A phenylalanine on one of the target's helices lay at the centre of the site examined here, with aliphatic side chains beside it and charged ones at the margins. The target was a DUF1829 domain-containing protein from Lactobacillus, possibly a single domain of it, and the binder was a nanobody. All structures and binding effects described here were model predictions, not experimental findings.

Target sequence: YNNIPVGEDLSLLGKSGRNSKFDIVVGRTRKKPQQAIKVVNTPINSNIANPLFRIIDVRESQPKTEFSVIANNINSPVSSDFKSAFKNYNIPVYSWSEREQWLSKFKLAM

Starting nanobody sequence: QVQLQESGGGLVQAGGSLRLSCAASGSSIKNILVGWYRQAPGKQREFVAISFSSDTDYAGSVKGRFTISRDNAKNTVYLQMNSLEPEDTAVYYCNVRIGYVAYWGQGTQVTVSA

Co-folded model of the target and the binder:
């Protein structure tokens, strides 16, 4: 497989019956599960609850999907409460400024 | 380990208000995700409201009418329901999520008459 399948702005059904939109969905391969990613452009305390709940809701109905957050820290530093909240729920947070270090895990692994 | 007890349900006329309470024991609700869900007869359980710290979010059908709040000192979550409509009739459940585990209360019946 020369290219990893990637969808943008895809909705996944959660356990609550709500559809939640994910900014990036990387399809399942032989070596990696499907990955669903939310982008949070202002990673501060007031933007924790919605993305957190939506990820957990979908995770409860899609146990084979891995979830993560890309935090856009260009104009707003990632608050410590934001980082701690997602860490406490086992959801990795990747800072956009550090994308060179983590991007390969989503696009090049087969 | 975590136990949740809902109260405050009942029968109310359309346009009325109710306040639901959910007392938690076995864990502090500080800095954890808490929420309210509801299930009408013959329907799937649906999302109503969530809270994390001071941040909240609501289902579109209840936004502007319902308010989730918490009192960390009393370890209690509240749902203030205003401008109730017959379509709000359901069993209401509070919920706490810690890591991968969801804890649920037993539910409290809310019935809104026309």

Residues were numbered sequentially along each chain, not by an antibody scheme. Each trial made one replacement in the baseline, the best design up to that point.

## Trial 1: position 98

The first trial put leucine in place of Ile98, a CDR3 residue that only grazed the target's Tyr89. According to the model, this likely had no effect on binding, and the baseline stood. Leucine made the same marginal contact, so the branching of this side chain seemed to matter little.

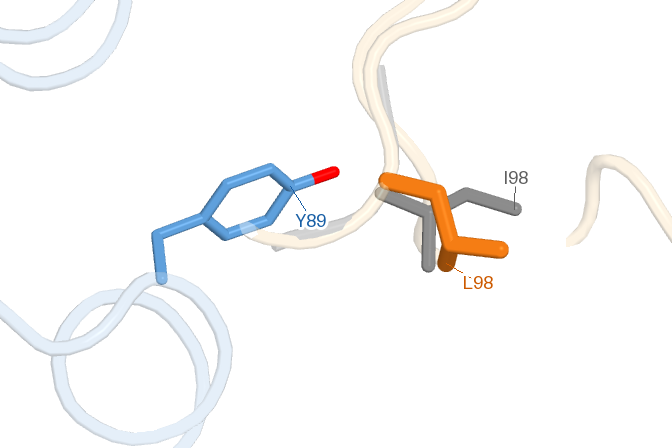
Leucine in place of Ile98 near Tyr89, with the old side chain in gray, the new one in orange and target residues in blue. These views use one predicted model apiece and draw its polar contacts as dashes; the discussion ignores those that don't recur across predictions.

## Trial 2: position 50

Glutamate was tried in place of Ile50, which rested against the target's Phe53 from CDR2. The replacement was predicted to weaken binding greatly and was discarded. No reliable pose emerged, plausibly because a carboxylate is costly to bury against an aromatic face.

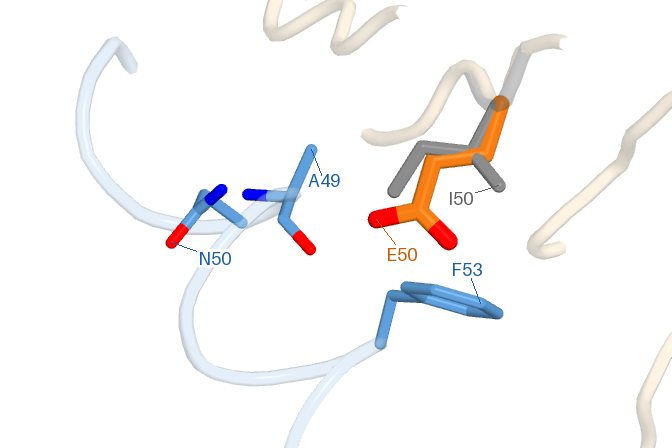
Glutamate in place of Ile50, overlaid on the baseline pose, with target residues Ala49, Asn50 and Phe53.

## Trial 3: position 99

Tryptophan went in place of Gly99, whose backbone in CDR3 hydrogen-bonded to the target's Arg59. The probable result was a severe impairment, and glycine stayed. The model could not place the variant with confidence, suggesting that the indole had no room where the loop approached the target.

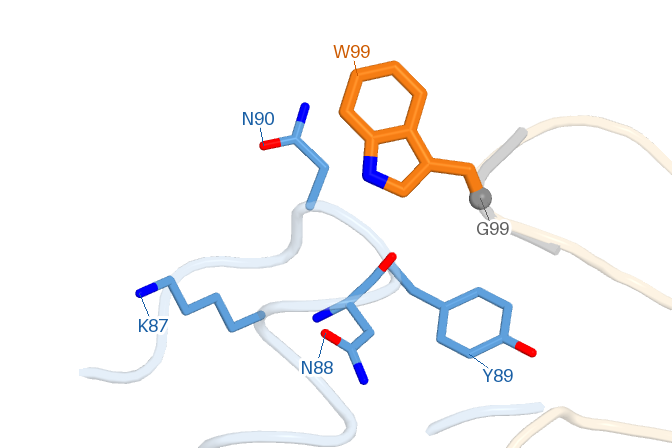
Tryptophan in place of Gly99, with target residues Lys87, Asn88, Tyr89 and Asn90.

## Trial 4: position 99

Alanine in place of Gly99 altered the same partner of the target's Arg59. Engagement would likely be preserved with this replacement, which was not adopted. The backbone hydrogen bond survived, so a methyl group apparently fitted without adding anything useful.

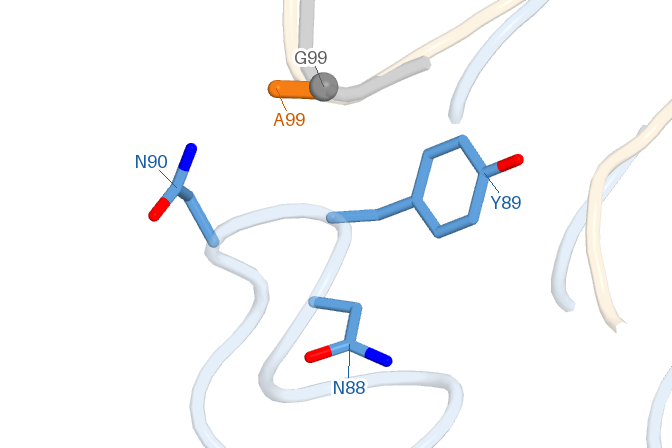
Alanine in place of Gly99, with target residues Asn88, Tyr89 and Asn90.

## Trial 5: position 33

Phenylalanine was introduced in place of Leu33 in CDR1. The leucine lay against the target's Phe53, Ile56 and Tyr89, and its backbone hydrogen-bonded to Tyr89. Predicted engagement improved, and the variant became the baseline.

The ring kept those contacts and also reached the target's Ala49 and Leu52, probably filling the hydrophobic patch more completely. Elsewhere, the binder's Asn31 gained a hydrogen bond to Asp81 and packed against it and Ala85, while the binder's Phe47 left Arg18 and Phe53 and its Asp57 lost a hydrogen bond to Asn50.

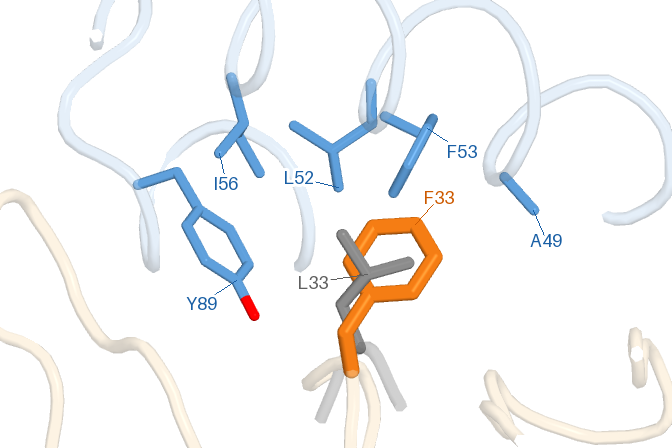
Phenylalanine in place of Leu33, with target residues Ala49, Leu52, Phe53, Ile56 and Tyr89.

## Trial 6: position 32

Glutamine was tested in place of Ile32, a CDR1 residue in contact with the target's Asn88. The model indicated that this likely diminished binding sharply, so isoleucine remained. No dependable pose was found. Losing one contact hardly explained so large an effect, and the isoleucine may also have supported the loop carrying Phe33.

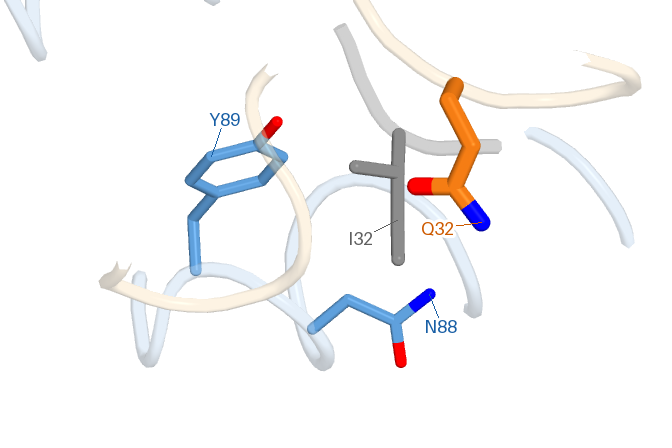
Glutamine in place of Ile32, with target residues Asn88 and Tyr89.

## Trial 7: position 99

Leucine was set in place of Gly99, whose backbone now bonded to the target's Arg59 and to the main chain of Asn88. In the computational screen, binding was predicted to weaken greatly, and the replacement was dropped. The complex could not be modelled confidently, consistent with a space too tight for much more than a methyl group.

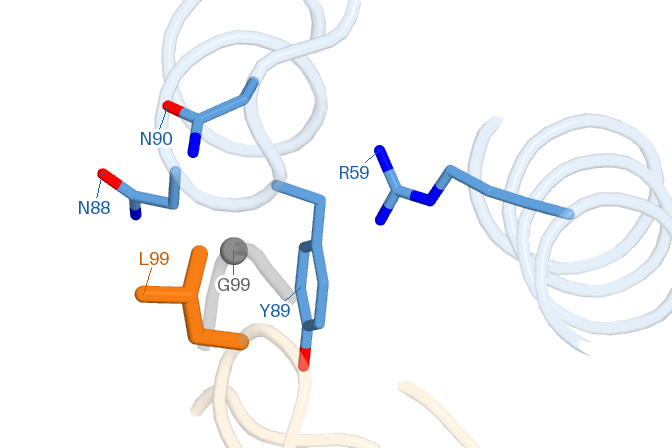
Leucine in place of Gly99, with target residues Arg59, Asn88, Tyr89 and Asn90.

## Trial 8: position 55

Leucine went in place of Asp55, which touched the target's Ala49 from CDR2. This was a probable impairment and was not kept. Leucine still met Ala49, but the binder's Phe52 lost contact with Ala85. A bulkier, nonpolar residue may have shifted the loop.

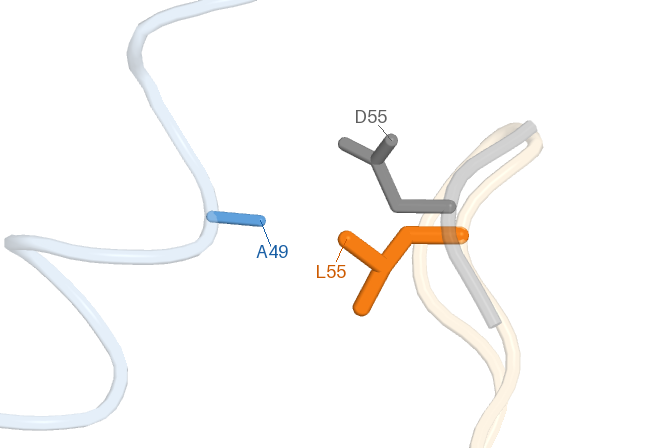
Leucine in place of Asp55, with target residue Ala49.

## Trial 9: position 100

Isoleucine was tried in place of Tyr100, a CDR3 residue lying against the target's Arg59. Engagement would likely be badly impaired by this replacement, and tyrosine was retained. The variant had no trustworthy pose. An aromatic ring can stack with a guanidinium group, which a branched aliphatic chain presumably could not imitate.

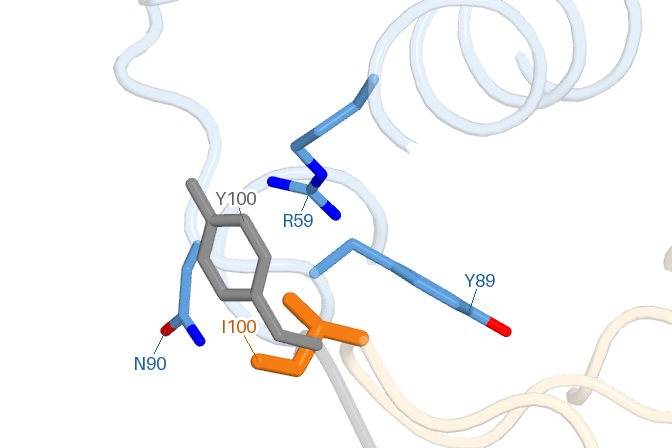
Isoleucine in place of Tyr100, with target residues Arg59, Tyr89 and Asn90.

## Trial 10: position 52

Glutamine was introduced in place of Phe52, whose ring in CDR2 contacted the target's Ile48, Ala49, Leu52 and Ala85. Computed engagement fell far below the baseline, which was left unchanged. No convincing pose remained, probably because a flexible amide was a poor partner for this wholly nonpolar cluster.

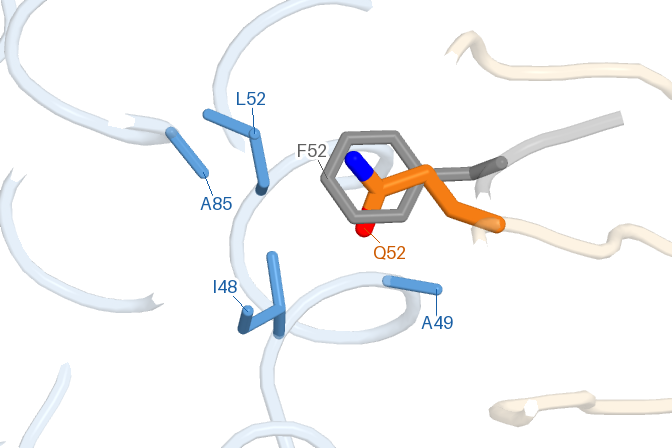
Glutamine in place of Phe52, with target residues Ile48, Ala49, Leu52 and Ala85.

## Trial 11: position 100

Tryptophan in place of Tyr100 changed the ring facing the target's Arg59. By the model's account it likely diminished binding, and it was set aside. The indole still lay against Arg59, so the contacts did not explain the loss, although aromaticity alone seemed insufficient.

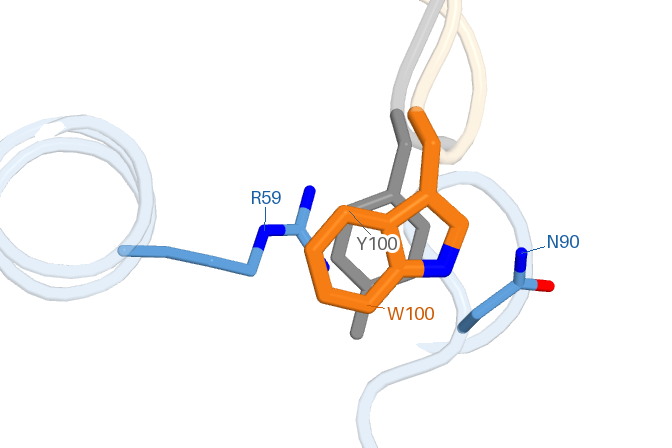
Tryptophan in place of Tyr100, with target residues Arg59 and Asn90.

## Trial 12: position 50

Tyrosine was tested in place of Ile50, which by now only brushed the target's Phe53. It was predicted to strengthen binding and was carried into the baseline.

The tyrosine packed against Phe53, suggesting that a longer, aromatic side chain closed the gap. In the binder's framework, Tyr37 and Phe47 reached the target's Ser16, and Phe47 regained Arg18, while Asn31 in CDR1 lost its contacts with Asp81 and Ala85. The nanobody may therefore have tilted toward the Arg18 edge of the site.

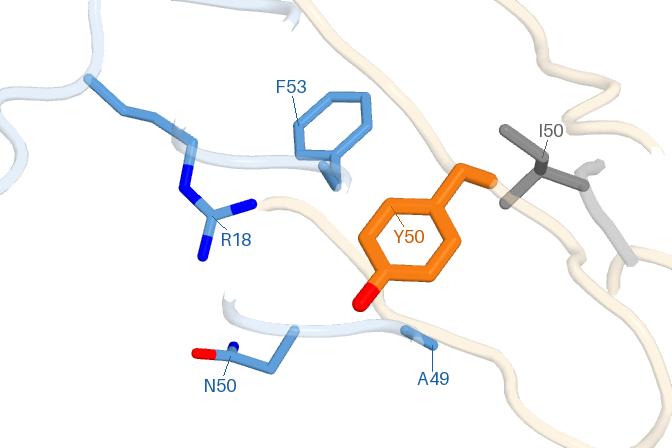
Tyrosine in place of Ile50, with target residues Arg18, Ala49, Asn50 and Phe53.

## Trial 13: position 55

Asparagine went in place of Asp55, still beside the target's Ala49. The change was probably neutral for binding, and aspartate stayed. The contact persisted, which, together with the leucine result, suggested that a small polar side chain mattered more than its charge.

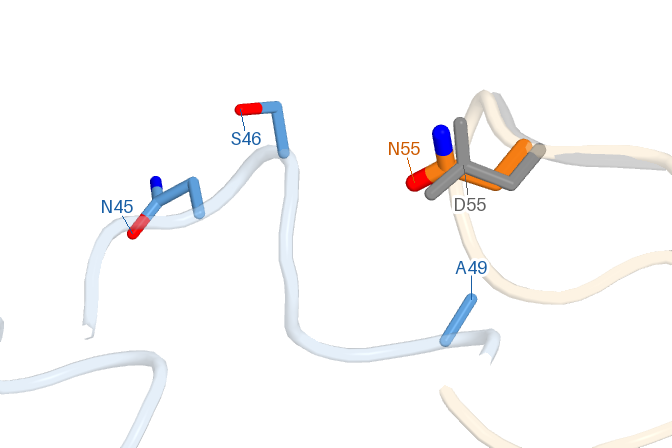
Asparagine in place of Asp55, with target residues Asn45, Ser46 and Ala49.

## Trial 14: position 97

Lysine was put in place of Arg97 in CDR3. The arginine packed against the target's Glu60, formed a salt bridge with it and made a backbone hydrogen bond to Tyr89. With lysine, engagement would likely be enhanced, and this variant became the baseline.

Both polar interactions remained, while the packing against Glu60 disappeared. The contacts offered no clear reason for the gain, though the slimmer cation may have fitted more easily.

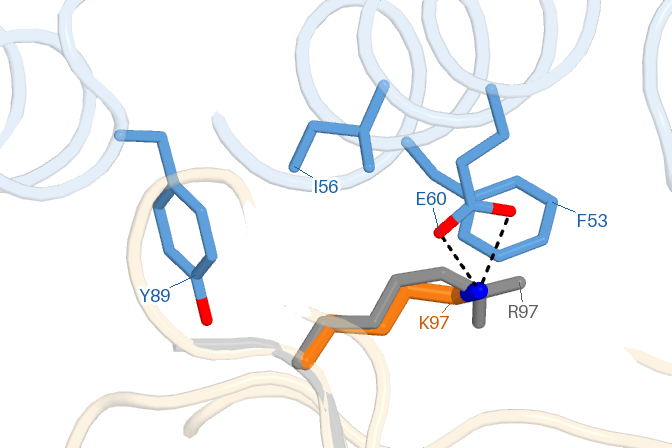
Lysine in place of Arg97, with target residues Phe53, Ile56, Glu60 and Tyr89.

## Trial 15: position 99

Aspartate was tried in place of Gly99, which still bonded through its backbone to the target's Arg59. Modelled engagement dropped steeply, and glycine was kept. Yet the backbone bond persisted, aspartate added a hydrogen bond to the target's Asn90, and the binder's Lys97 packed against Glu60. These gains did not account for the outcome; crowding or burial of the charge may have outweighed them.

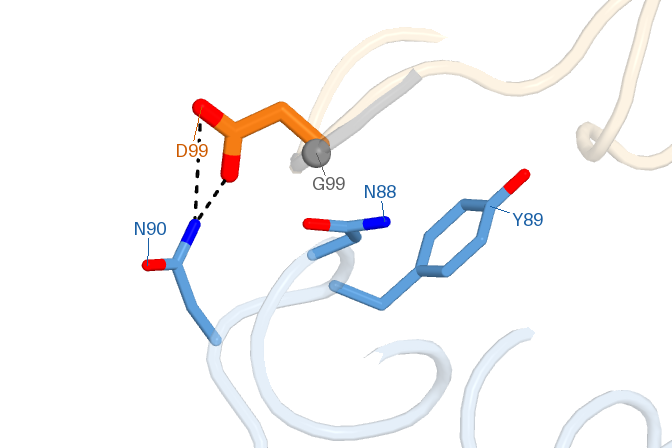
Aspartate in place of Gly99, with target residues Asn88, Tyr89 and Asn90.

## Trial 16: position 100

Phenylalanine was set in place of Tyr100, which now contacted the target's Arg59 and Asn90. The model suggested that this likely diminished binding, so the baseline stood. Both contacts remained. The missing hydroxyl was the only chemical difference, implying a contribution that the contacts did not reveal.

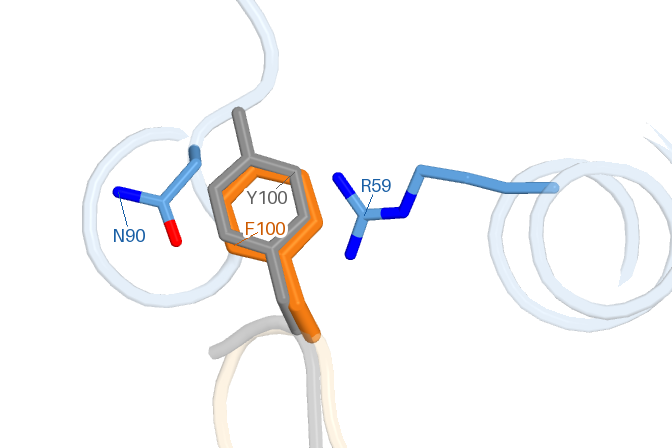
Phenylalanine in place of Tyr100, with target residues Arg59 and Asn90.

## The resulting design

The best design carried Phe33, Tyr50 and Lys97. It was predicted to bind far better than the starting nanobody, and its interface was modelled with confidence.

Final nanobody sequence: QVQLQESGGGLVQAGGSLRLSCAASGSSIKNIFVGWYRQAPGKQREFVAYSFSSDTDYAGSVKGRFTISRDNAKNTVYLQMNSLEPEDTAVYYCNVKIGYVAYWGQGTQVTVSA

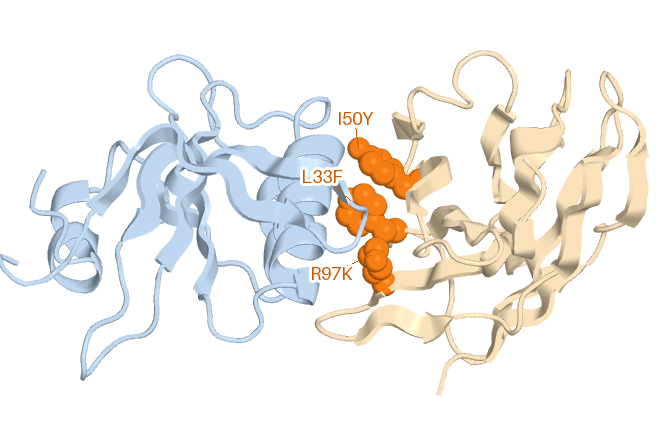
The final complex, with the target in pale blue, the binder in pale orange and the side chains that differ from the start as orange spheres.

## What the predictions favored

The predictions favored aromatic side chains over the target's hydrophobic helical surface: the binder's Phe33 across Ala49, Leu52, Phe53, Ile56 and Tyr89, its Tyr50 against Phe53, and its Phe52 against Ile48, Ala49, Leu52 and Ala85. At one margin, its Phe47, Asp57 and Tyr58 met the target's Arg18 through packing, a salt bridge and a backbone hydrogen bond, respectively, although none was varied.

In CDR3, the model preferred lysine at position 97 opposite the target's Glu60, glycine or alanine at 99 with its backbone bonded to Arg59, and tyrosine at 100 against Arg59 and Asn90. Binder position 55 suited a small polar residue, and 98 accepted isoleucine or leucine. The replacements to avoid, on these predictions, were glutamate at 50, glutamine at 32 or 52, leucine at 55, side chains larger than alanine's at 99, and even the other aromatics tried at 100.